# An antibody Fv against a DUF1330 domain-containing protein

Target, a DUF1330 domain-containing protein from Kibdelosporangium: MSAYLLVEAKVRDESAVPAYNVLAARSIAQYDGRYLVRGASAEAENGEPLPSDQVVGVIEFPSMARLKQWHRSPEYAEAMAVRDRAVDVRLLFVDGNV

Starting Fv, numbered sequentially along each chain: VH: EVQLQQSGAEIVRSGASVKLSCAASGFPSNHILIHWVKQRPEQGLEWIGWILISQGITAYAPKFQGKATMTADTSSNTAYLQLSRLTSEDTAVYFCNGLDLTTRKEDEQYWGQGTTLTVSS VL: DVLMTQTPLSLPVSLGDQASISCRSSQSLVYSSGETALEWYLQKPGQSPKLLIYKVSNRASGVPDRFSGSGSGTDFTLKISRVEAEDLGVYYCFQNFGDPYTFGGGTKLEIK

This is the structural model for those sequences.
């Protein structure tokens, strides 16, 4: 059963983003995640809009267990160590079949 | 005091290689993103690439692929720029620029003093 | 590659004058997030470059308020409201949107 990592990201420092992205993507691939959407703008049809300086990402993992393994992994910890300068993120974990 | 100390001026023969250094001190961590920038006499600034000292990961501008090799030593917080098969086109001042990726200060960056490389025939 | 075109190449001024430097990119520098990857640097003679402005209009720490940046998309301007002797040097615009990152050709601010 697939699980989905939903990312809302605000860029803080564009010069730091490429290094963070390399580490984050490497960690995702090691846990069988794949990007469905990479940092796209999103439109709100109703309710409160996503701030104009934020983007969304969607990453599919094989299961919620695998996604959570990624999130607590040493590989993602390496990305988190450099995340603060590059981006502010909100991460949501969504089970695809419940 | 946070600073980047670059190695001294070099005079090197055409066809040889040289390795320039940029030593970081006073930074909060070793997660330092180092950019290398080339400045030829009266020709402005050119971005070579970046290296993250803590991980050794790099990115290069396409024109420097094969010319430049960036490495780092985490124990000494030092980044290196190696230039190969030197020609007169490589005669320039080389700057390093660094920022600590663990901080949230988006305007905080530091420059080394520059290293002059002269390629002789 | 993103081409960054600065004008003028040389800008002679008298102290106290207003100065204006233009930078144009060959493509938009706006991320999908809405942020714009445009910076301004000053390099004084014999020194390394120093950041003046980031994200088009934000002054870096310690930069006097006589410096202001503006623009959008592909056209950007740096203004100095009252030029002082310490402002003389070469100004560069810089983009970190596209790979490779590129600088403009520079504008030399000098006493007329």
């Amino acid at each position: 059963m697939s699980a989905y990592l939903l990312v809302e990201a605000k860029v803080r420092d564009e010069s730091a983003v490429p290094a963070y992205n390399v580490l984050a993507a490497r960690s995702i691939a090691q846990y069988d995640g794949r990007y469905l959407v990479r940092g796209a703008s999103a439109e709100a049809e109703n309710g409160e809009p996503l701030p104009s300086d934020q983007v969304v990402g969607v990453i599919e993992f094989p299961s919620m267990a695998r996604l959570k393994q990624w999130h607590r992994s040493p590989e993602y910890a390496e990305a988190m160590a450099v995340r603060d300068r590059a981006v502010d993120v909100r991460l949501l974990f969504v089970d695809g079949n419940v | 005091e946070v600073q980047l100390q670059q190695s001294g001026a070099e005079i090197v023969r055409s066809g040889a290689s040289v390795k320039l250094s940029c030593a970081a001190s006073g930074f909060p961590s070793n997660h330092i993103l180092i950019h290398w920038v080339k400045q030829r006499p009266e020709q402005g600034l050119e971005w070579i690439g970046w290296i993250l000292i803590s991980q050794g990961i790099t990115a290069y501008a396409p024109k420097f692929q094969g010319k430049a090799t960036m490495t780092a030593d985490t124990s000494s917080n030092t980044a290196y720029l190696q230039l190969s098969r030197l020609t007169s086109e490589d005669t320039a001042v080389y700057f390093c620029n660094g920022l600590d990726l663990t901080t949230r200060k988006e305007d905080e960056q530091y420059w080394g003093q520059g290293t002059t490389l002269t390629v002789s025939s | 590659d993103v081409l960054m075109t600065q004008t003028p190449l040389s800008l002679p001024v008298s102290l106290g004058d207003q100065a204006s430097i233009s930078c144009r990119s060959s493509q938009s520098l706006v991320y999908s997030s809405g942020e714009t990857a445009l910076e301004w640097y000053l390099q004084k003679p014999g020194q390394s470059p120093k950041l003046l402005i980031y994200k088009v209009s934000n002054r870096a720490s310690g930069v006097p308020d006589r410096f202001s940046g503006s623009g959008s998309g592909t056209d950007f301007t740096l203004k100095i409201s009252r030029v002082e002797a310490e402002d003389l040097g070469v100004y560069y615009c810089f983009q970190n949107f596209g790979d490779p990152y590129t600088f403009g050709g520079g504008t030399k601010l000098e006493i007329k």

All structures and outcomes here are computed predictions, not laboratory measurements.

## CDR-H2, CDR-L1 and CDR-H3

The first variant swaps L to T at VH position 52 and Y to R at VL position 31. The leucine grazes target L23 and V82, and the tyrosine rests against target E14. Predicted affinity falls sharply from the starting design, our initial reference. No reliable pose emerges, and either swap could be responsible.

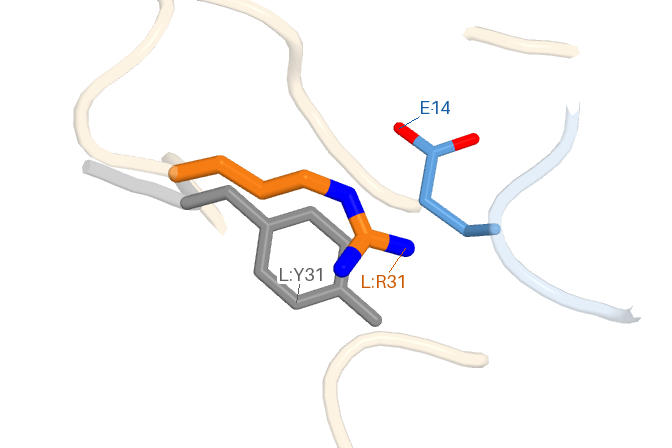
VL Y31R beside target E14, laid onto the earlier design's pose, with the old side chain gray, the new one orange and target residues blue. Here and below, any dashes link polar atoms that lie close in one sampled model; a bond that most other predictions lack is treated as absent in the text.

Next, R to S at VH position 104 accompanies T to L at VL position 36. The arginine forms salt bridges with target D84 and D88 and a backbone hydrogen bond with target R12, whose like charge lies close by. The threonine brushes target E14. Predicted binding is weaker, and the placement is too uncertain to show why.

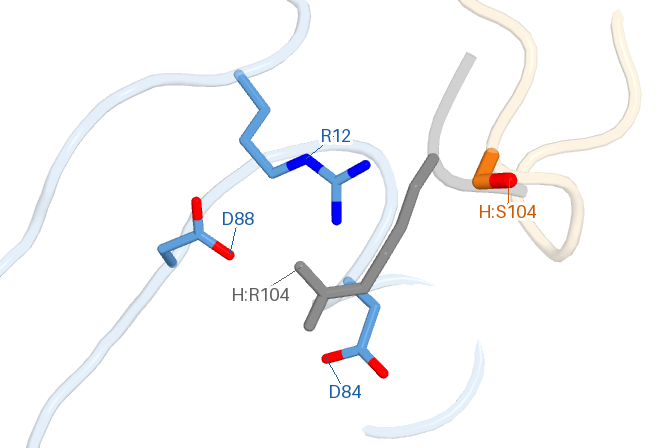
VH R104S with target R12, D84 and D88.

L to N at VH position 101 replaces a leucine nestled against target A16 and V82. The swap is computed to be strongly unfavorable, leaving no dependable pose. These two helical residues offer only nonpolar side chains, so an amide probably gives up water without finding a new partner.

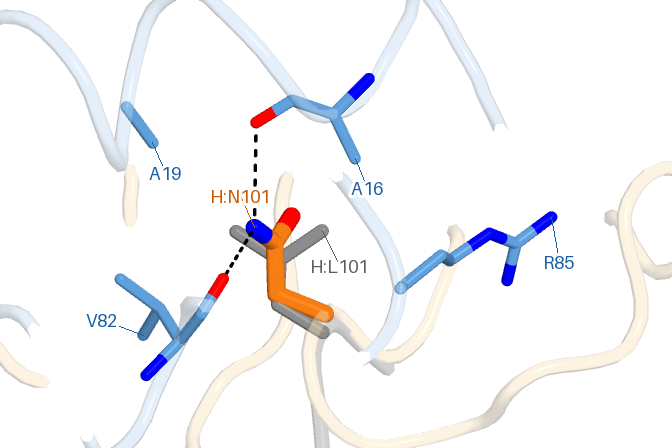
VH L101N with target A16, A19, V82 and R85.

R to N at VH position 104 changes the salt-bridging arginine alone. Predicted affinity is essentially unchanged, and the reference stays. The asparagine only skims target R12, D84 and R85, while VH Q55 gains hydrogen bonds to target R26 and E78, and VL S32 loses its bond to target G39. The salt bridges seem dispensable, perhaps because repulsion from R12 offsets them.

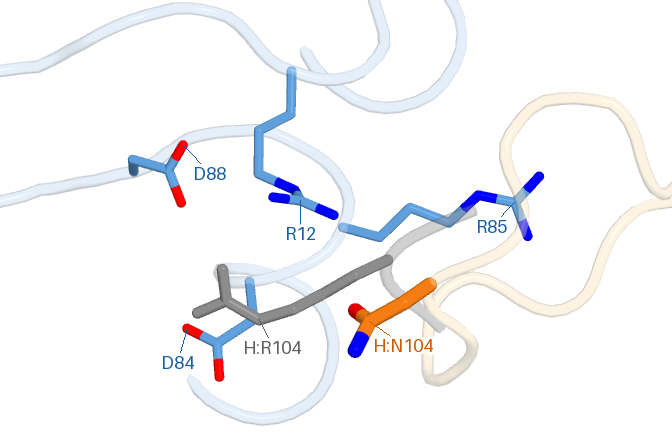
VH R104N with target R12, D84, R85 and D88.

## The VL loops and the middle of CDR-H3

Two VL swaps follow: E to H at position 35 and Y to D at position 101. The glutamate sits near the acidic target residues E14 and D53, and the tyrosine just reaches target P18. Predicted affinity rises sharply, making this the new reference. H35 lies against target V11 and hydrogen-bonds to its backbone, while D101 finds no steady partner and VH T103 loses a hydrogen bond to target R85. Relief of charge repulsion is a plausible explanation, though neither swap is tested alone.

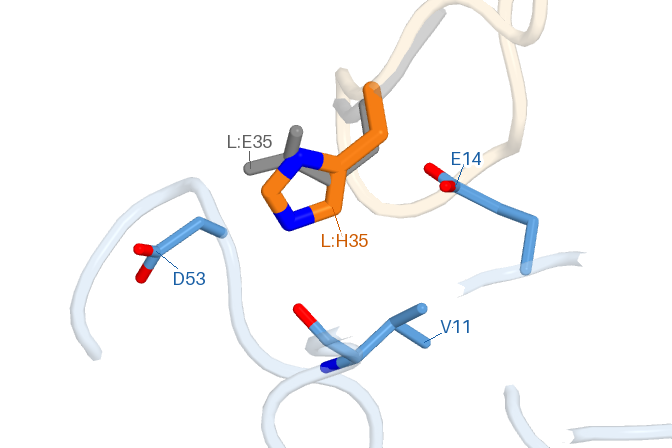
VL E35H with target V11, E14 and D53.

The next variant combines L to I at VH position 101 with Y to F at VL position 31. In the reference, the leucine contacts target A16, V82 and now R85, with which it shares a backbone-to-backbone hydrogen bond. The tyrosine still leans on target E14. Predicted binding is much weaker, with no settled pose. Both swaps look conservative, but isoleucine branches closer to the backbone and phenylalanine lacks the hydroxyl; either difference might matter.

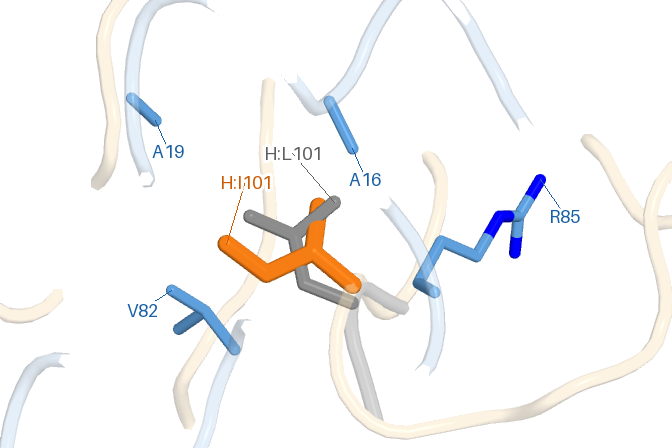
VH L101I with target A16, A19, V82 and R85.

In VH, D to Y at position 100 is paired with L to S at position 101. Both original residues hold target R85 through backbone hydrogen bonds, and the leucine also covers target A16 and V82. This variant comes out far behind in the prediction and cannot be placed reliably. Losing nonpolar bulk at 101 would fit the asparagine result, but the tyrosine may contribute.

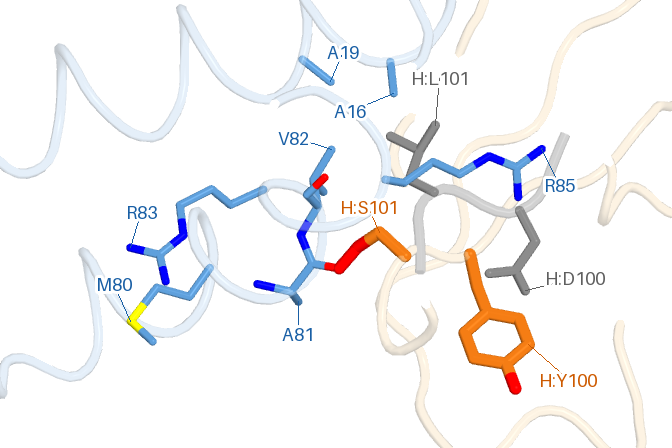
VH L101S and D100Y with target A16, A19, M80, A81, V82, R83 and R85.

## CDR-H1, CDR-L1 and the tip of CDR-H3

Now H to Y at VH position 31 joins H to Y at VL position 35. The VH histidine rests on target A81 and V82, and the VL histidine engages target V11. Predicted affinity decreases. VH Y31 keeps the same partners, while VL Y35 spreads along target V11 to E14 and bonds to the E14 backbone. Other polar contacts appear, including a salt bridge from VH E106 to target R12. However, VH L101 lets go of target R85, and VL K55 loses its bond to the target R12 backbone. Those losses may outweigh the gains.

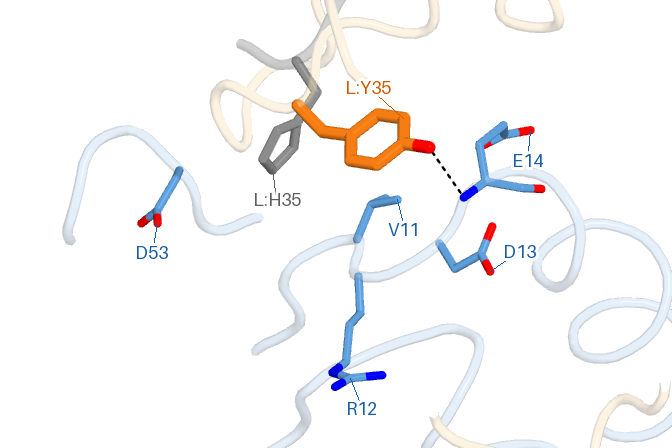
VL H35Y with target V11, R12, D13, E14 and D53.

H to V at VH position 31 alters only the residue covering target A81 and V82. Predicted affinity falls steeply. Valine hardly reaches V82 and loses A81, and VH R104 stops packing against target D84, although some contacts form elsewhere. A short, branched side chain probably cannot cover this helix as a ring does.

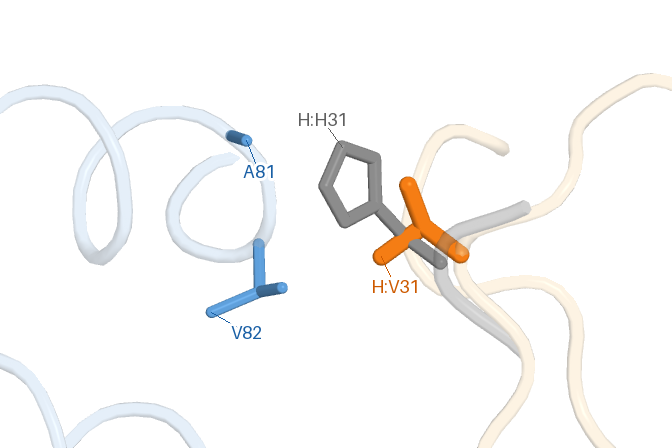
VH H31V with target A81 and V82.

T to S at VH position 103 trims a methyl group from a residue now only lightly touching target D84 and R85. The swap is computed to be favorable and enters the reference. Serine makes the same faint contacts, while VH L52 settles against target V82. The local contacts do not explain the gain, though the loop may sit more easily.

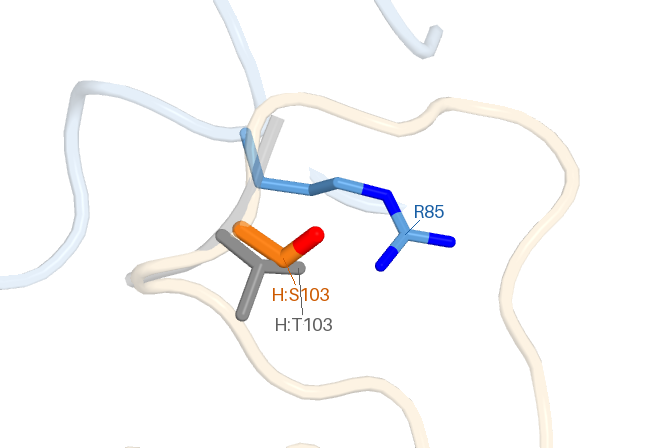
VH T103S with target R85.

In VL, S to D at position 32 comes with D to Y at position 101, which restores the starting tyrosine. The serine hydrogen-bonds to the backbone of target G39, and the aspartate has no lasting target contact. Predicted binding is stronger, so both swaps carry forward. D32 skims target G39, A40, S41 and V55, and Y101 grazes target P18. VH E106 shifts from target R12 to D13 and gains a backbone hydrogen bond to target R85. VL H35 loses its V11 hydrogen bond and its E14 contact but packs against target D53. The benefit may lie in this rearrangement and cannot be assigned to one swap.

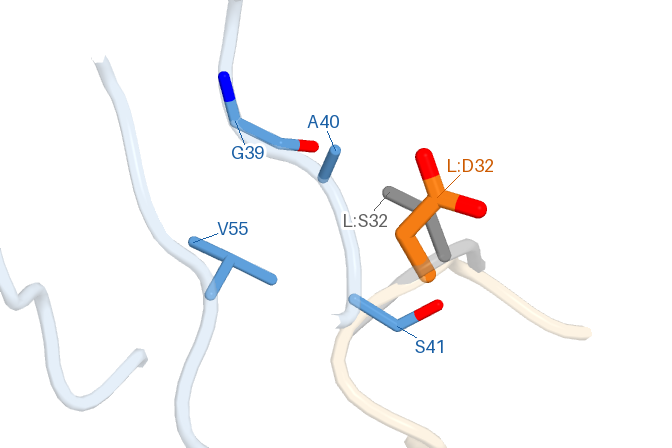
VL S32D with target G39, A40, S41 and V55.

H to M at VH position 31 is then tried with D to S at VL position 32. The histidine sits on target A81 and V82, and the aspartate lies loosely by the target's G39 loop. Predicted affinity decreases greatly, and the pose becomes uncertain. Earlier references accommodate serine, which points toward the loss of the histidine ring without proving it responsible.

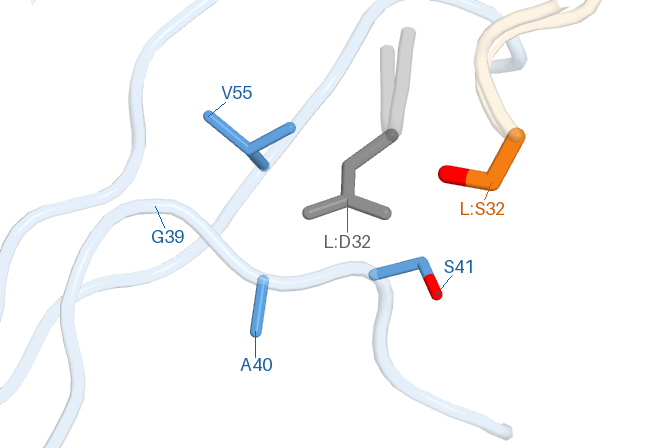
VL D32S, laid onto the earlier design's pose, with target G39, A40, S41 and V55.

## CDR-H2 and CDR-H3 at the helices and R85

L to P at VH position 101 revisits the leucine that contacts target A16, V82 and R85. Predicted binding is far weaker. Proline touches target A16, A19 and V82 but loses R85, and the Fv shifts, pulling VH H31 off target A81 and V82. Proline has no backbone NH and restricts the loop's shape, so nonpolar character alone appears insufficient here.

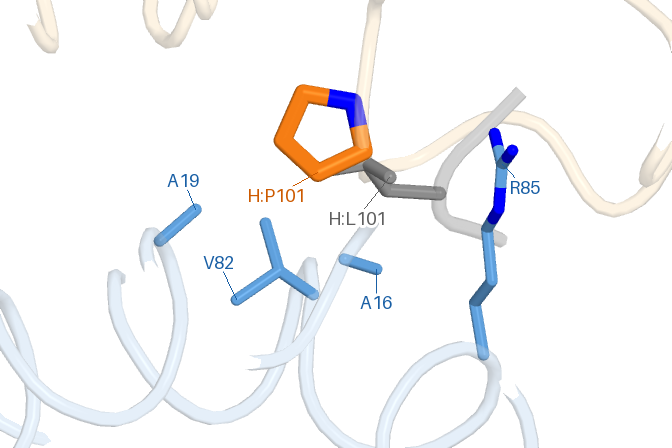
VH L101P with target A16, A19, V82 and R85.

W to M at VH position 50 replaces an indole lying against target P18 and A19. Predicted affinity falls heavily, and no trustworthy pose remains. Aromatic faces pack well against proline rings, and flexible methionine probably cannot supply the same broad surface.

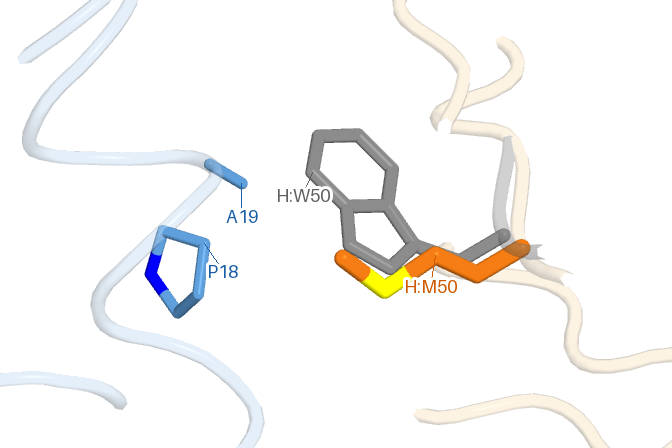
VH W50M with target P18 and A19.

Another VH pair is I to R at position 57 and K to Y at position 105. The isoleucine fits against target A19, V22 and L23, while the lysine now scarcely meets target R85. The pair is computed to be highly unfavorable, with no convincing placement. A positive charge on this nonpolar patch, near target R26, is a likely cause, though the tyrosine cannot be excluded.

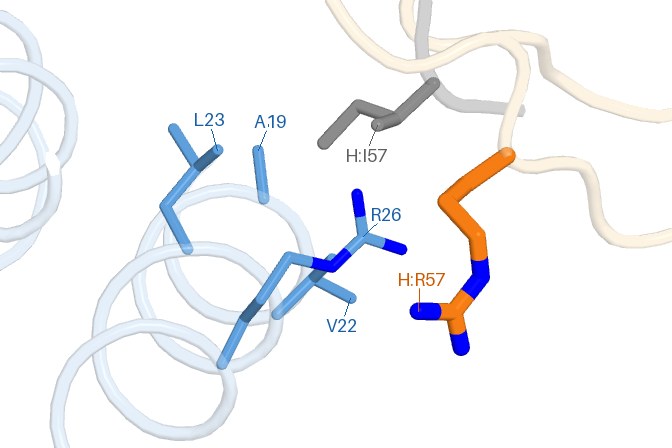
VH I57R with target A19, V22, L23 and R26.

L to W at VH position 99 enlarges a side chain that rests on target R85. The variant comes out far behind in the prediction and lacks a well-defined pose. The indole may crowd the site where CDR-H3 holds R85.

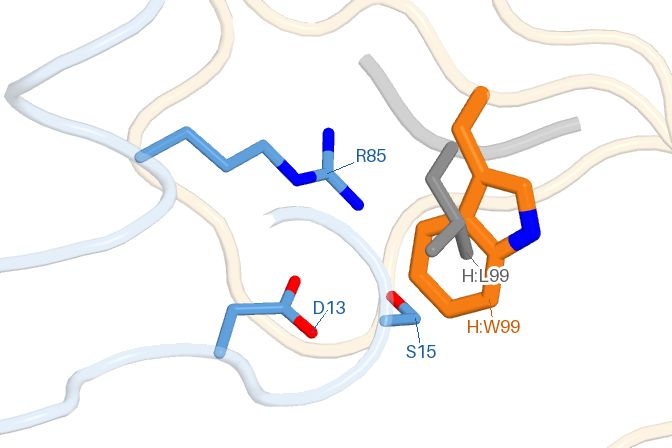
VH L99W with target D13, S15 and R85.

## The interface as a whole

The best design carries VH T103S, VL S32D and VL E35H. Its predicted binding is much stronger than the start's, and its interface is modelled with confidence.

Its sequence: VH: EVQLQQSGAEIVRSGASVKLSCAASGFPSNHILIHWVKQRPEQGLEWIGWILISQGITAYAPKFQGKATMTADTSSNTAYLQLSRLTSEDTAVYFCNGLDLTSRKEDEQYWGQGTTLTVSS VL: DVLMTQTPLSLPVSLGDQASISCRSSQSLVYDSGHTALEWYLQKPGQSPKLLIYKVSNRASGVPDRFSGSGSGTDFTLKISRVEAEDLGVYYCFQNFGDPYTFGGGTKLEIK

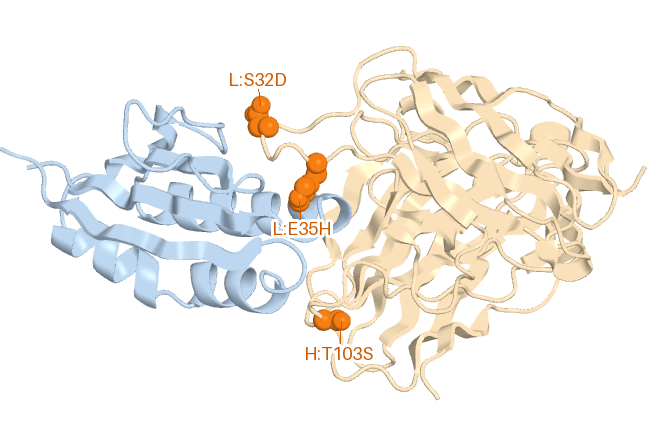
The final complex, with the target pale blue, the binder pale orange and side chains that differ from the start as orange spheres.

The predictions favor well-fitted packing on the target's helices: leucine at VH 101 against A16 and V82, tryptophan at VH 50 against P18 and A19, and histidine at VH 31 against A81 and V82. Isoleucine at VH 57 suits the target's A19, V22 and L23 patch, though its replacement is tested only in a pair.

They also favor a CDR-H3 that holds target R85 through backbone hydrogen bonds at VH 100, 101, 106 and 108, with leucine at 99 and a small serine at 103. VH 104 accepts either arginine or asparagine. In VL, the favored combination has Y31 on target E14, H35 near the acidic target E14 and D53, and D32 alongside Y101, all on evidence from paired swaps.

The predictions argue against asparagine or proline at VH 101, valine at VH 31, methionine at VH 50 and tryptophan at VH 99. Less directly, they discourage a positive charge at VH 57 and a negative one at VL 35.